A cysteine sits in a loop of this site on peptide deformylase from the Patescibacteria group, in the motif that helps such enzymes hold their catalytic metal.

Target sequence: MGSVIVQKEDKILRKTSKEVAISDIKKPKIKEILKKMKEALNAEEDGVAIAAPQIGENLRIFVISKKIFEIMDEEKIQNKTPKIENENILKDKKGKNIYKDMVFINPKILKTSKKQMLAEEGCLSVRWLYGKVKRAEKTLIKAYDENGKFFTFGGSGLLSQAFQHETDHLDGILFTDKAINLKEIIPERTSIARSSDNK

Starting nanobody: DVQLVESGGGLVQPGGSLRLSCAASGFTSKDLFTGWFRQAPGKEREFIGAISLSGGTTYYEVSEKGRFTISRDNSKNTLYLQMNSLRPEDTAVYYCAALYFFQIFIYNMYWGQGTLVTVSS

In silico complex, binder last:
């Protein structure tokens, strides 16, 4: 399927995104943009986050897929790392976290740890390149949700990496601007289609 | 239920060779990779490389200089790490892992329990 996600050559990915007026957050235009972002994200099997410029909207919005939270919970079980704790995460009757895609409107990173990690990154707008990028190991971010409610969220590891990656998109920065050791890693289903001799 | 079981570790002299095996089963996604990591005493876990489930795509961390080779035997569902010209600094616990390449990051979905390699005279 061709993608609604714009690719690295599109000039919109190089613009500084505009903030959403708080009074506009619940209006139909913003709701439709959020719907399109979630649909574009969920259409990608490997998709874990998306920024509004990637669907052609020059707005300071990104969405984090529930997959990141689910992955981090599985990682905690295997590696005995601390649980994710935040008031915005619901729990079921047994006390297990219930995750959903999270919307970040007008996000701003307030604080980053001095400790950094060298993280492998790719991007829905730069298929199928991967490279290593230095990211702060922990971040504190503020934003508004889809209901116009202000919140802060502390992230570490994968979530900290995602917050920094998606915030960069809103400032016209692609991970390839920062990456070293770029390489192409094509999924087998994609590599089969790409190697087809119907040229 | 994915299972990953390493074997083949042991004591080897400097300059020697060793082949590690990982019996890997239970995969439901064809987009997974399997790979090798190691963790030396007092150090963080280090990625060595990965291979697609078909064996058609192999990826090595840049720091590897051709001493290590990753391969896969699909008839036995087994991943291999051939290590040559071993040095004392290669002493580590070696882990097999299943990997998924998400858009932003590579996720290690499953880990084996590890096999110890000691390189010592």
């Amino acid at each position: 399927m061709g993608s609604v996600i714009v690719q690295k050559e599109d000039k919109i990915l190089r613009k500084t995104s505009k903030e959403v007026a708080i009074s506009d957050i619940k209006k139909p235009k913003i709701k439709e943009i959020l719907k399109k972002m979630k649909e574009a994200l969920n259409a990608e099997e490997d998709g874990v986050a998306i920024a509004a410029p990637q669907i052609g909207e020059n707005l300071r919005i990104f969405v984090i897929s529930k997959k990141i939270f689910e992955i981090m919970d599985e990682e905690k079980i295997q590696n005995k790392t601390p649980k994710i704790e935040n008031e915005n995460i619901l729990k079921d009757k047994k006390g297990k976290n219930i995750y959903k895609d999270m919307v970040f409107i007008n996000p701003k990173i307030l604080k980053t740890s001095k400790k950094q990690m060298l993280a492998e990154e790719g991007c829905l707008s730069v298929r199928w390149l991967y490279g290593k990028v230095k990211r702060a190991e922990k971040t504190l971010i503020k934003a508004y949700d889809e209901n116009g409610k202000f919140f802060t969220f502390g992230g570490s590891g994968l979530l900290s990496q995602a917050f920094q990656h998606e915030t960069d998109h809103l400032d016209g920065i692609l991970f390839t601007d920062k990456a070293i050791n770029l390489k192409e890693i094509i999924p087998e289903r994609t590599s089969i289609a790409r190697s087809s001799d119907n040229k | 239920d994915v299972q990953l079981v390493e074997s083949g570790g042991g004591l080897v002299q400097p300059g020697g060779s060793l082949r590690l095996s990982c019996a890997a089963s239970g995969f439901t996604s064809k987009d997974l990779f399997t790979g090798w990591f190691r963790q030396a005493p007092g150090k963080e876990r280090e990625f060595i490389g990965a291979i697609s489930l078909s064996g058609g795509t192999t990826y090595y961390e840049v720091s590897e200089k051709g001493r290590f080779t990753i391969s896969r035997d699909n008839s036995k569902n087994t991943l291999y790490l051939q290590m040559n010209s071993l040095r004392p600094e290669d002493t580590a616990v070696y882990y097999c892992a299943a990997l998924y390449f998400f858009q932003i990051f590579i996720y290690n979905m499953y880990w084996g329990q590890g096999t110890l390699v000691t390189v010592s005279s």

All structures and binding effects here are computed rather than measured, and may be mistaken. Numbering is sequential along each chain. Every mutation is in the binder, and each mutant is compared with the parent, the best design so far.

## Mutant 1: I106D

The starting design has no reliable pose, so the contacts of I106 in CDR3 are unknown. What does I106D do?

Result: Predicted binding is improved, and this mutant becomes the parent. D106 only grazes target E120, a contact that does not explain the gain.

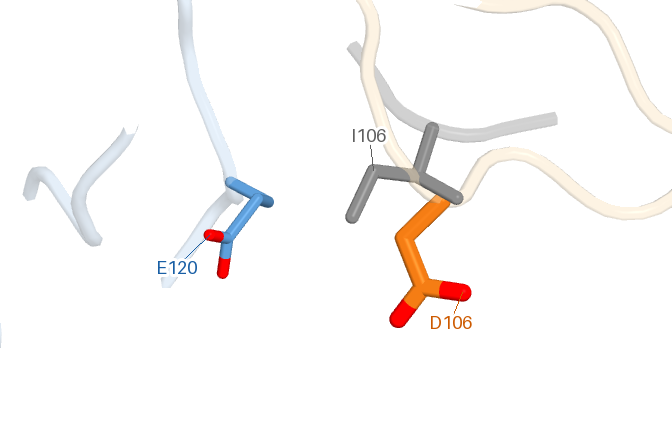
I106D near target E120, with the old side chain gray, the new one orange and target residues blue. Only one of the repeated predictions is pictured each time, with dashes for its possible hydrogen bonds; some don't hold up in repeat predictions, and the text doesn't count them.

## Mutant 2: Q103S

In CDR3, Q103 hydrogen-bonds to the backbone of target V48 and A49, lies against both and against C123 and L124, and pairs backbones with G122. How does Q103S fare?

Result: Predicted affinity decreases, and the parent stays. The binder can no longer be placed reliably. Serine is probably too short to reach the backbone groups that glutamine's amide engages.

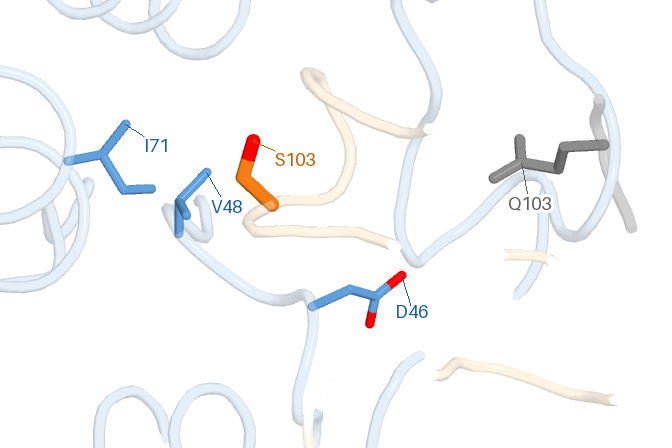
Q103S, with the parent overlaid on the mutant's pose, beside target D46, V48 and I71.

## Mutant 3: Y59N

The ring of Y59 in CDR2 rests on target W128 and P187. What follows from Y59N?

Result: The mutation is predicted to destabilize the complex greatly and is dropped. No dependable pose emerges. A small polar amide likely cannot replace an aromatic face against tryptophan and proline.

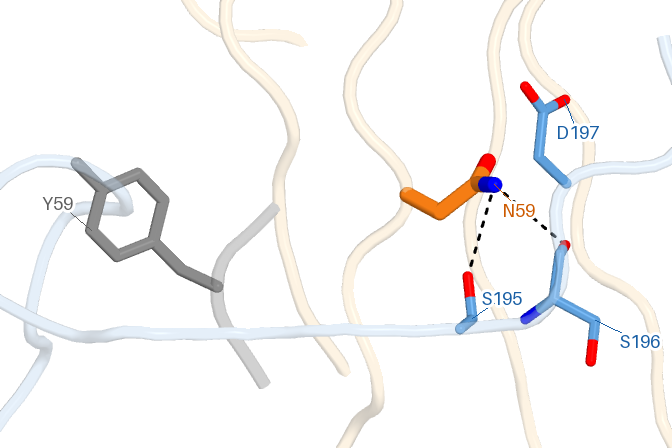
Y59N, with the parent overlaid on the mutant's pose, beside target S195, S196 and D197.

## Mutant 4: D31Y

D31 in CDR1 touches target K67 and lies near the similarly charged E70. How does D31Y change binding?

Result: Predicted affinity increases greatly, making this the parent. Y31 lies against target helix residues K67, E70 and I71 and hydrogen-bonds to E70, probably replacing repulsion with packing and a polar bond. Among other shifts, binder S29 takes over from T28 in bonding to target E74.

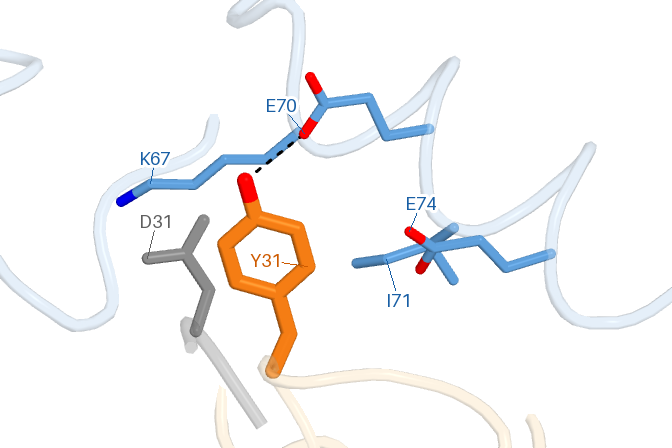
D31Y with target K67, E70, I71 and E74.

## Mutant 5: F101I

F101 in CDR3 sits against target Y130 and I185. What happens with F101I?

Result: Predicted binding is essentially unchanged, and F101 stays. Isoleucine merely brushes target D46, while binder E44 gains a salt bridge to target K132, which may offset the lost packing.

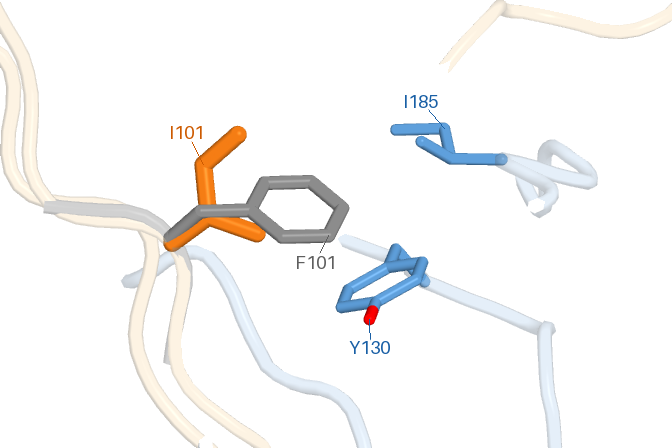
F101I with target Y130 and I185.

## Mutant 6: T58G

T58 in CDR2 pairs backbones with target E188 and hydrogen-bonds to T190. What is the effect of T58G?

Result: Predicted affinity holds about level, so the parent is kept. Glycine retains the backbone bond to target E188, suggesting that the main chain matters more here than the side chain.

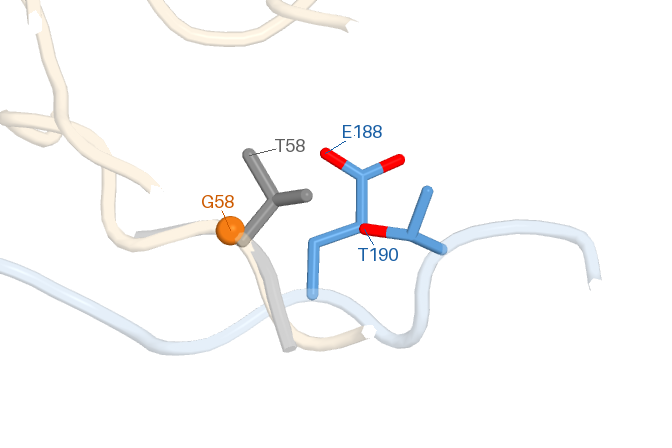
T58G with target E188 and T190.

## Mutant 7: Y100G

Y100 in CDR3 leans on target I71 and E75. How does Y100G compare?

Result: Predicted binding is sharply reduced, and Y100 stays. Glycine makes no lasting contact, the pose moves, and binder Y31 loses target K67 and E70. The ring probably helps seat the binder against this helix.

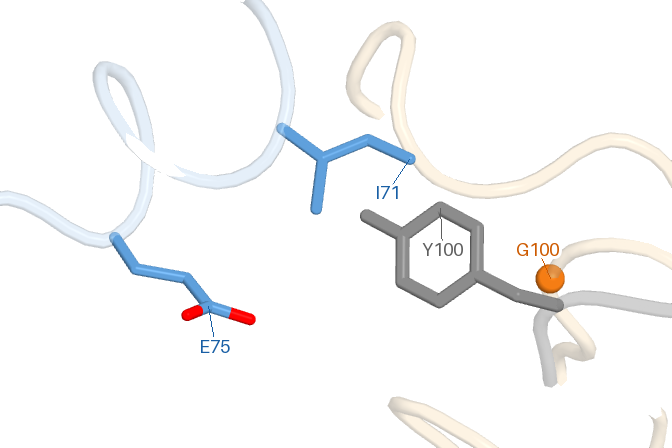
Y100G with target I71 and E75.

## Mutant 8: Y110K

Y110 in CDR3 has no persistent contact with the target. What does Y110K do?

Result: It is predicted to destabilize the complex strongly and is discarded. Lysine also lacks a steady partner, but the binder shifts, breaking the bonds from its S29 and Y31 to target E74 and E70, respectively. Direct contacts do not explain this; tyrosine may support the shape of CDR3.

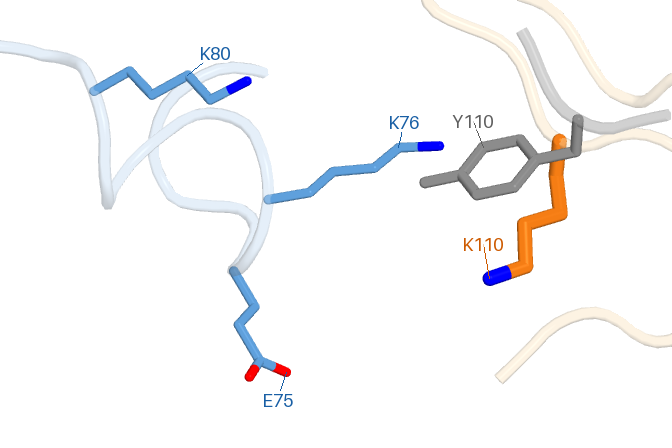
Y110K with target E75, K76 and K80.

## Mutant 9: Y31L

Binder Y31 covers target K67, E70 and I71 and hydrogen-bonds to E70. What comes of Y31L?

Result: Predicted affinity decreases steeply, so tyrosine remains. Leucine touches only target K67, and the pose changes. Since aspartate also does poorly, removing negative charge seems insufficient: tyrosine's reach and hydroxyl likely matter.

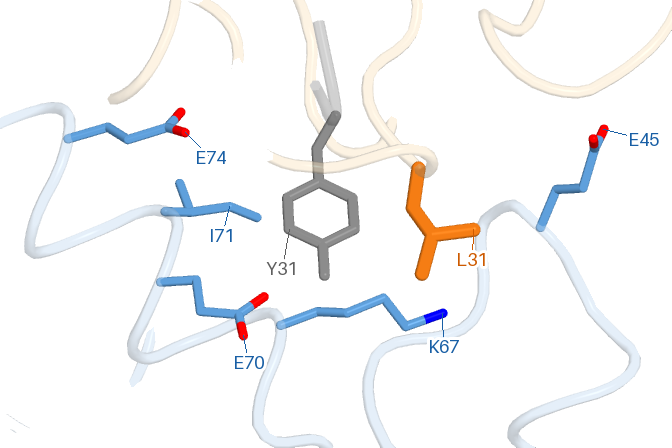
Y31L with target E45, K67, E70, I71 and E74.

## Mutant 10: D106Y

In the current parent, D106 lies against target E120. How does D106Y fare?

Result: Predicted binding is about the same, and D106 is kept. Tyrosine finds no stable target contact. The earlier gain here may therefore owe more to removing isoleucine than to adding a charge.

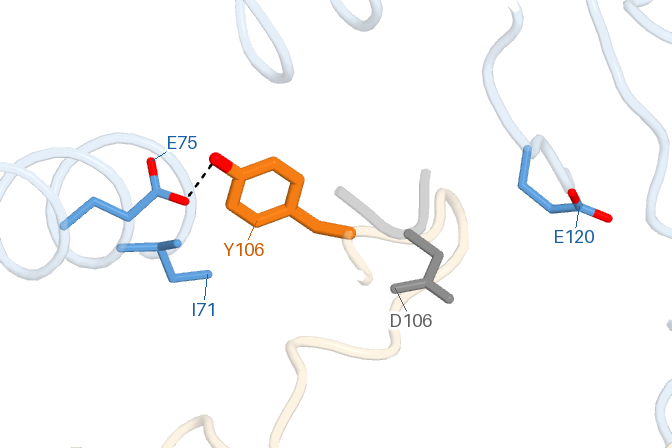
D106Y with target I71, E75 and E120.

## Mutant 11: F33S

F33 in CDR1 makes only glancing contact with target E45. What follows from F33S?

Result: The mutation is predicted to stabilize the complex and is carried forward. Serine has no steady target contact, but binder S54 gains a hydrogen bond to target E45, and binder R72 pairs backbones with target A193. Removing a bulky ring may let neighboring segments settle.

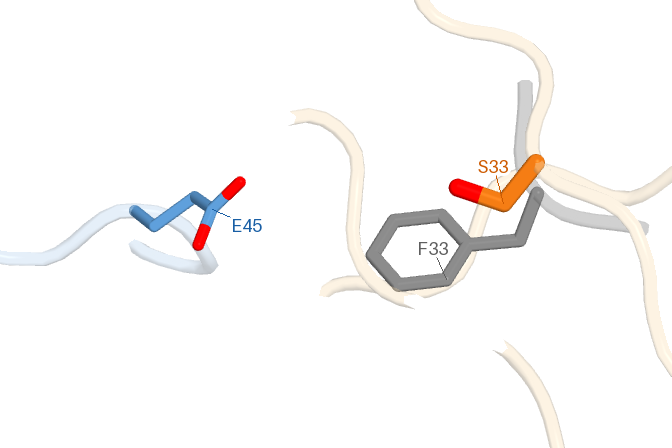
F33S with target E45.

## Mutant 12: Y59W

Binder Y59 still rests on target W128 and P187. What does Y59W do?

Result: Predicted binding is reduced, and the parent stands. Tryptophan keeps target P187 but trades W128 for I185, while binder L53 and S54 lose backbone bonds to target E45. With asparagine also disfavored, this spot appears to suit a ring of tyrosine's size.

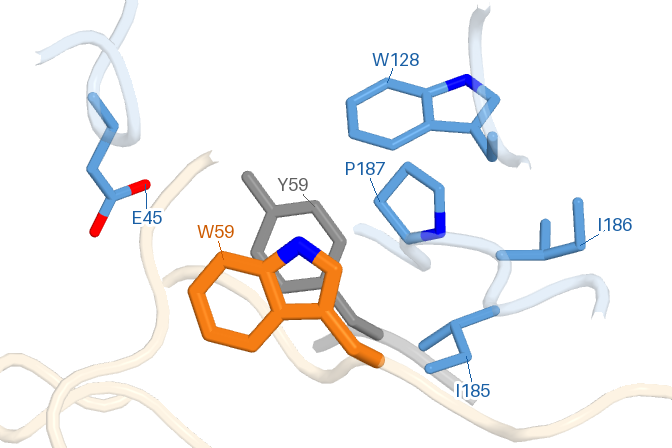
Y59W with target E45, W128, I185, I186 and P187.

## Mutant 13: F101Y

Binder F101 contacts target Y130 and I185. What is the effect of adding a hydroxyl through F101Y?

Result: Predicted affinity decreases, so phenylalanine is retained. Tyrosine only skims target D46, Y130 and I185. Isoleucine loses packing without penalty in an earlier parent, so the cost may lie in accommodating the hydroxyl.

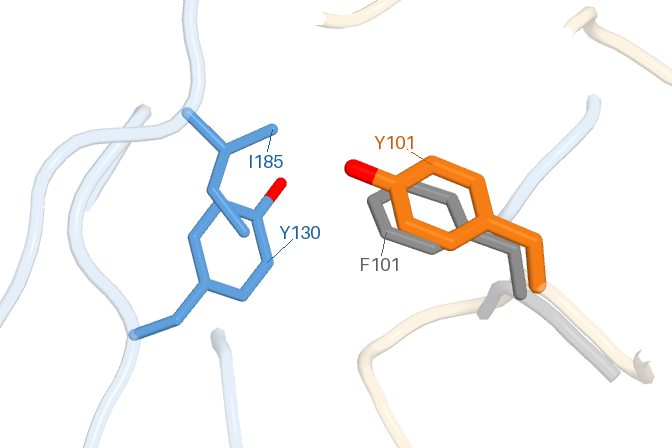
F101Y with target Y130 and I185.

## Mutant 14: Y100F

Binder Y100 lies on target I71 and E75 and now also hydrogen-bonds to E75. How does Y100F compare?

Result: Predicted binding is virtually unchanged, and the parent stays. Phenylalanine keeps target I71 but loses E75. Set beside glycine's large loss, this suggests that the ring matters and the hydroxyl is dispensable.

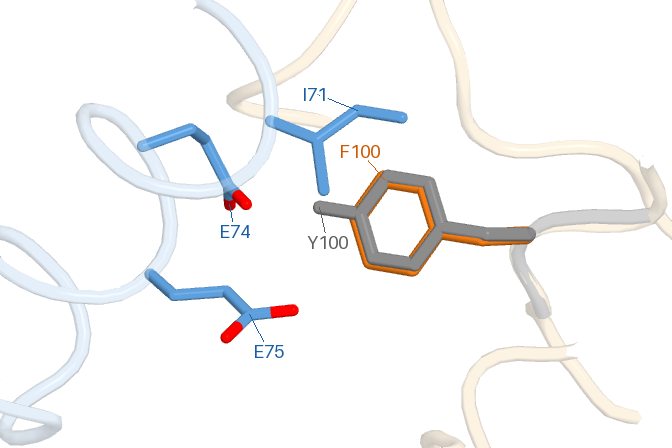
Y100F with target I71, E74 and E75.

## Mutant 15: I104V

I104 in CDR3 nestles among target V48, E121, L158, Q161 and A162. What happens with I104V?

Result: There is little change in predicted affinity, and I104 remains. Valine still meets target E121, L158 and Q161, apparently filling enough of the pocket.

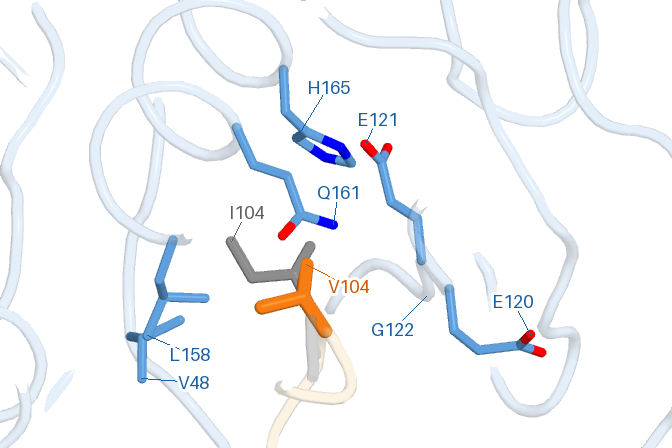
I104V with target V48, E120, E121, G122, L158, Q161 and H165.

## What the target wants

The best design is mutant 11, carrying D31Y, F33S and I106D, with predicted binding greatly improved over the start and a confidently modelled interface.

Final sequence: DVQLVESGGGLVQPGGSLRLSCAASGFTSKYLSTGWFRQAPGKEREFIGAISLSGGTTYYEVSEKGRFTISRDNSKNTLYLQMNSLRPEDTAVYYCAALYFFQIFDYNMYWGQGTLVTVSS

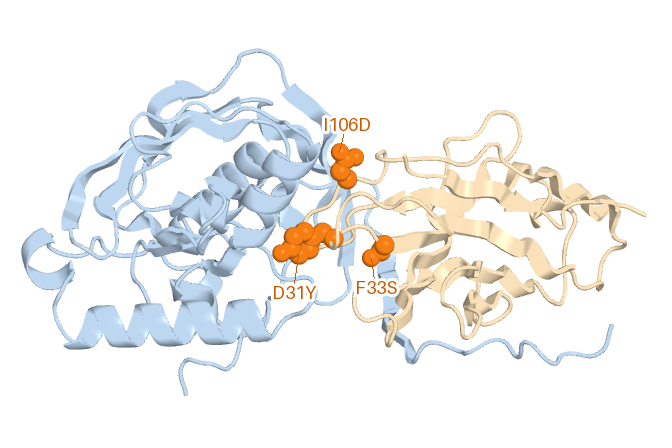
The final complex, with the target pale blue, the binder pale orange and side chains that differ from the start as orange spheres.

The predictions favor aromatic rings against the target helix spanning K67 to E75: tyrosine at binder position 31, and tyrosine or phenylalanine at 100. They also favor glutamine at binder position 103, reaching the backbone of target V48 and A49 near C123, and tyrosine at 59, against target W128 and P187. Binder G56, T58, Y60 and V62 pair backbones with the target stretch from E184 to T190, and the side chain at 58 appears optional.

Elsewhere on the binder, the predictions accept isoleucine or valine at 104, phenylalanine or isoleucine at 101, and aspartate or tyrosine at 106, and prefer serine to phenylalanine at 33. They argue against aspartate or leucine at 31, asparagine or tryptophan at 59, glycine at 100, tyrosine at 101, serine at 103 and isoleucine at 106. They also disfavor lysine at 110, even though the tyrosine there makes no steady contact with the target.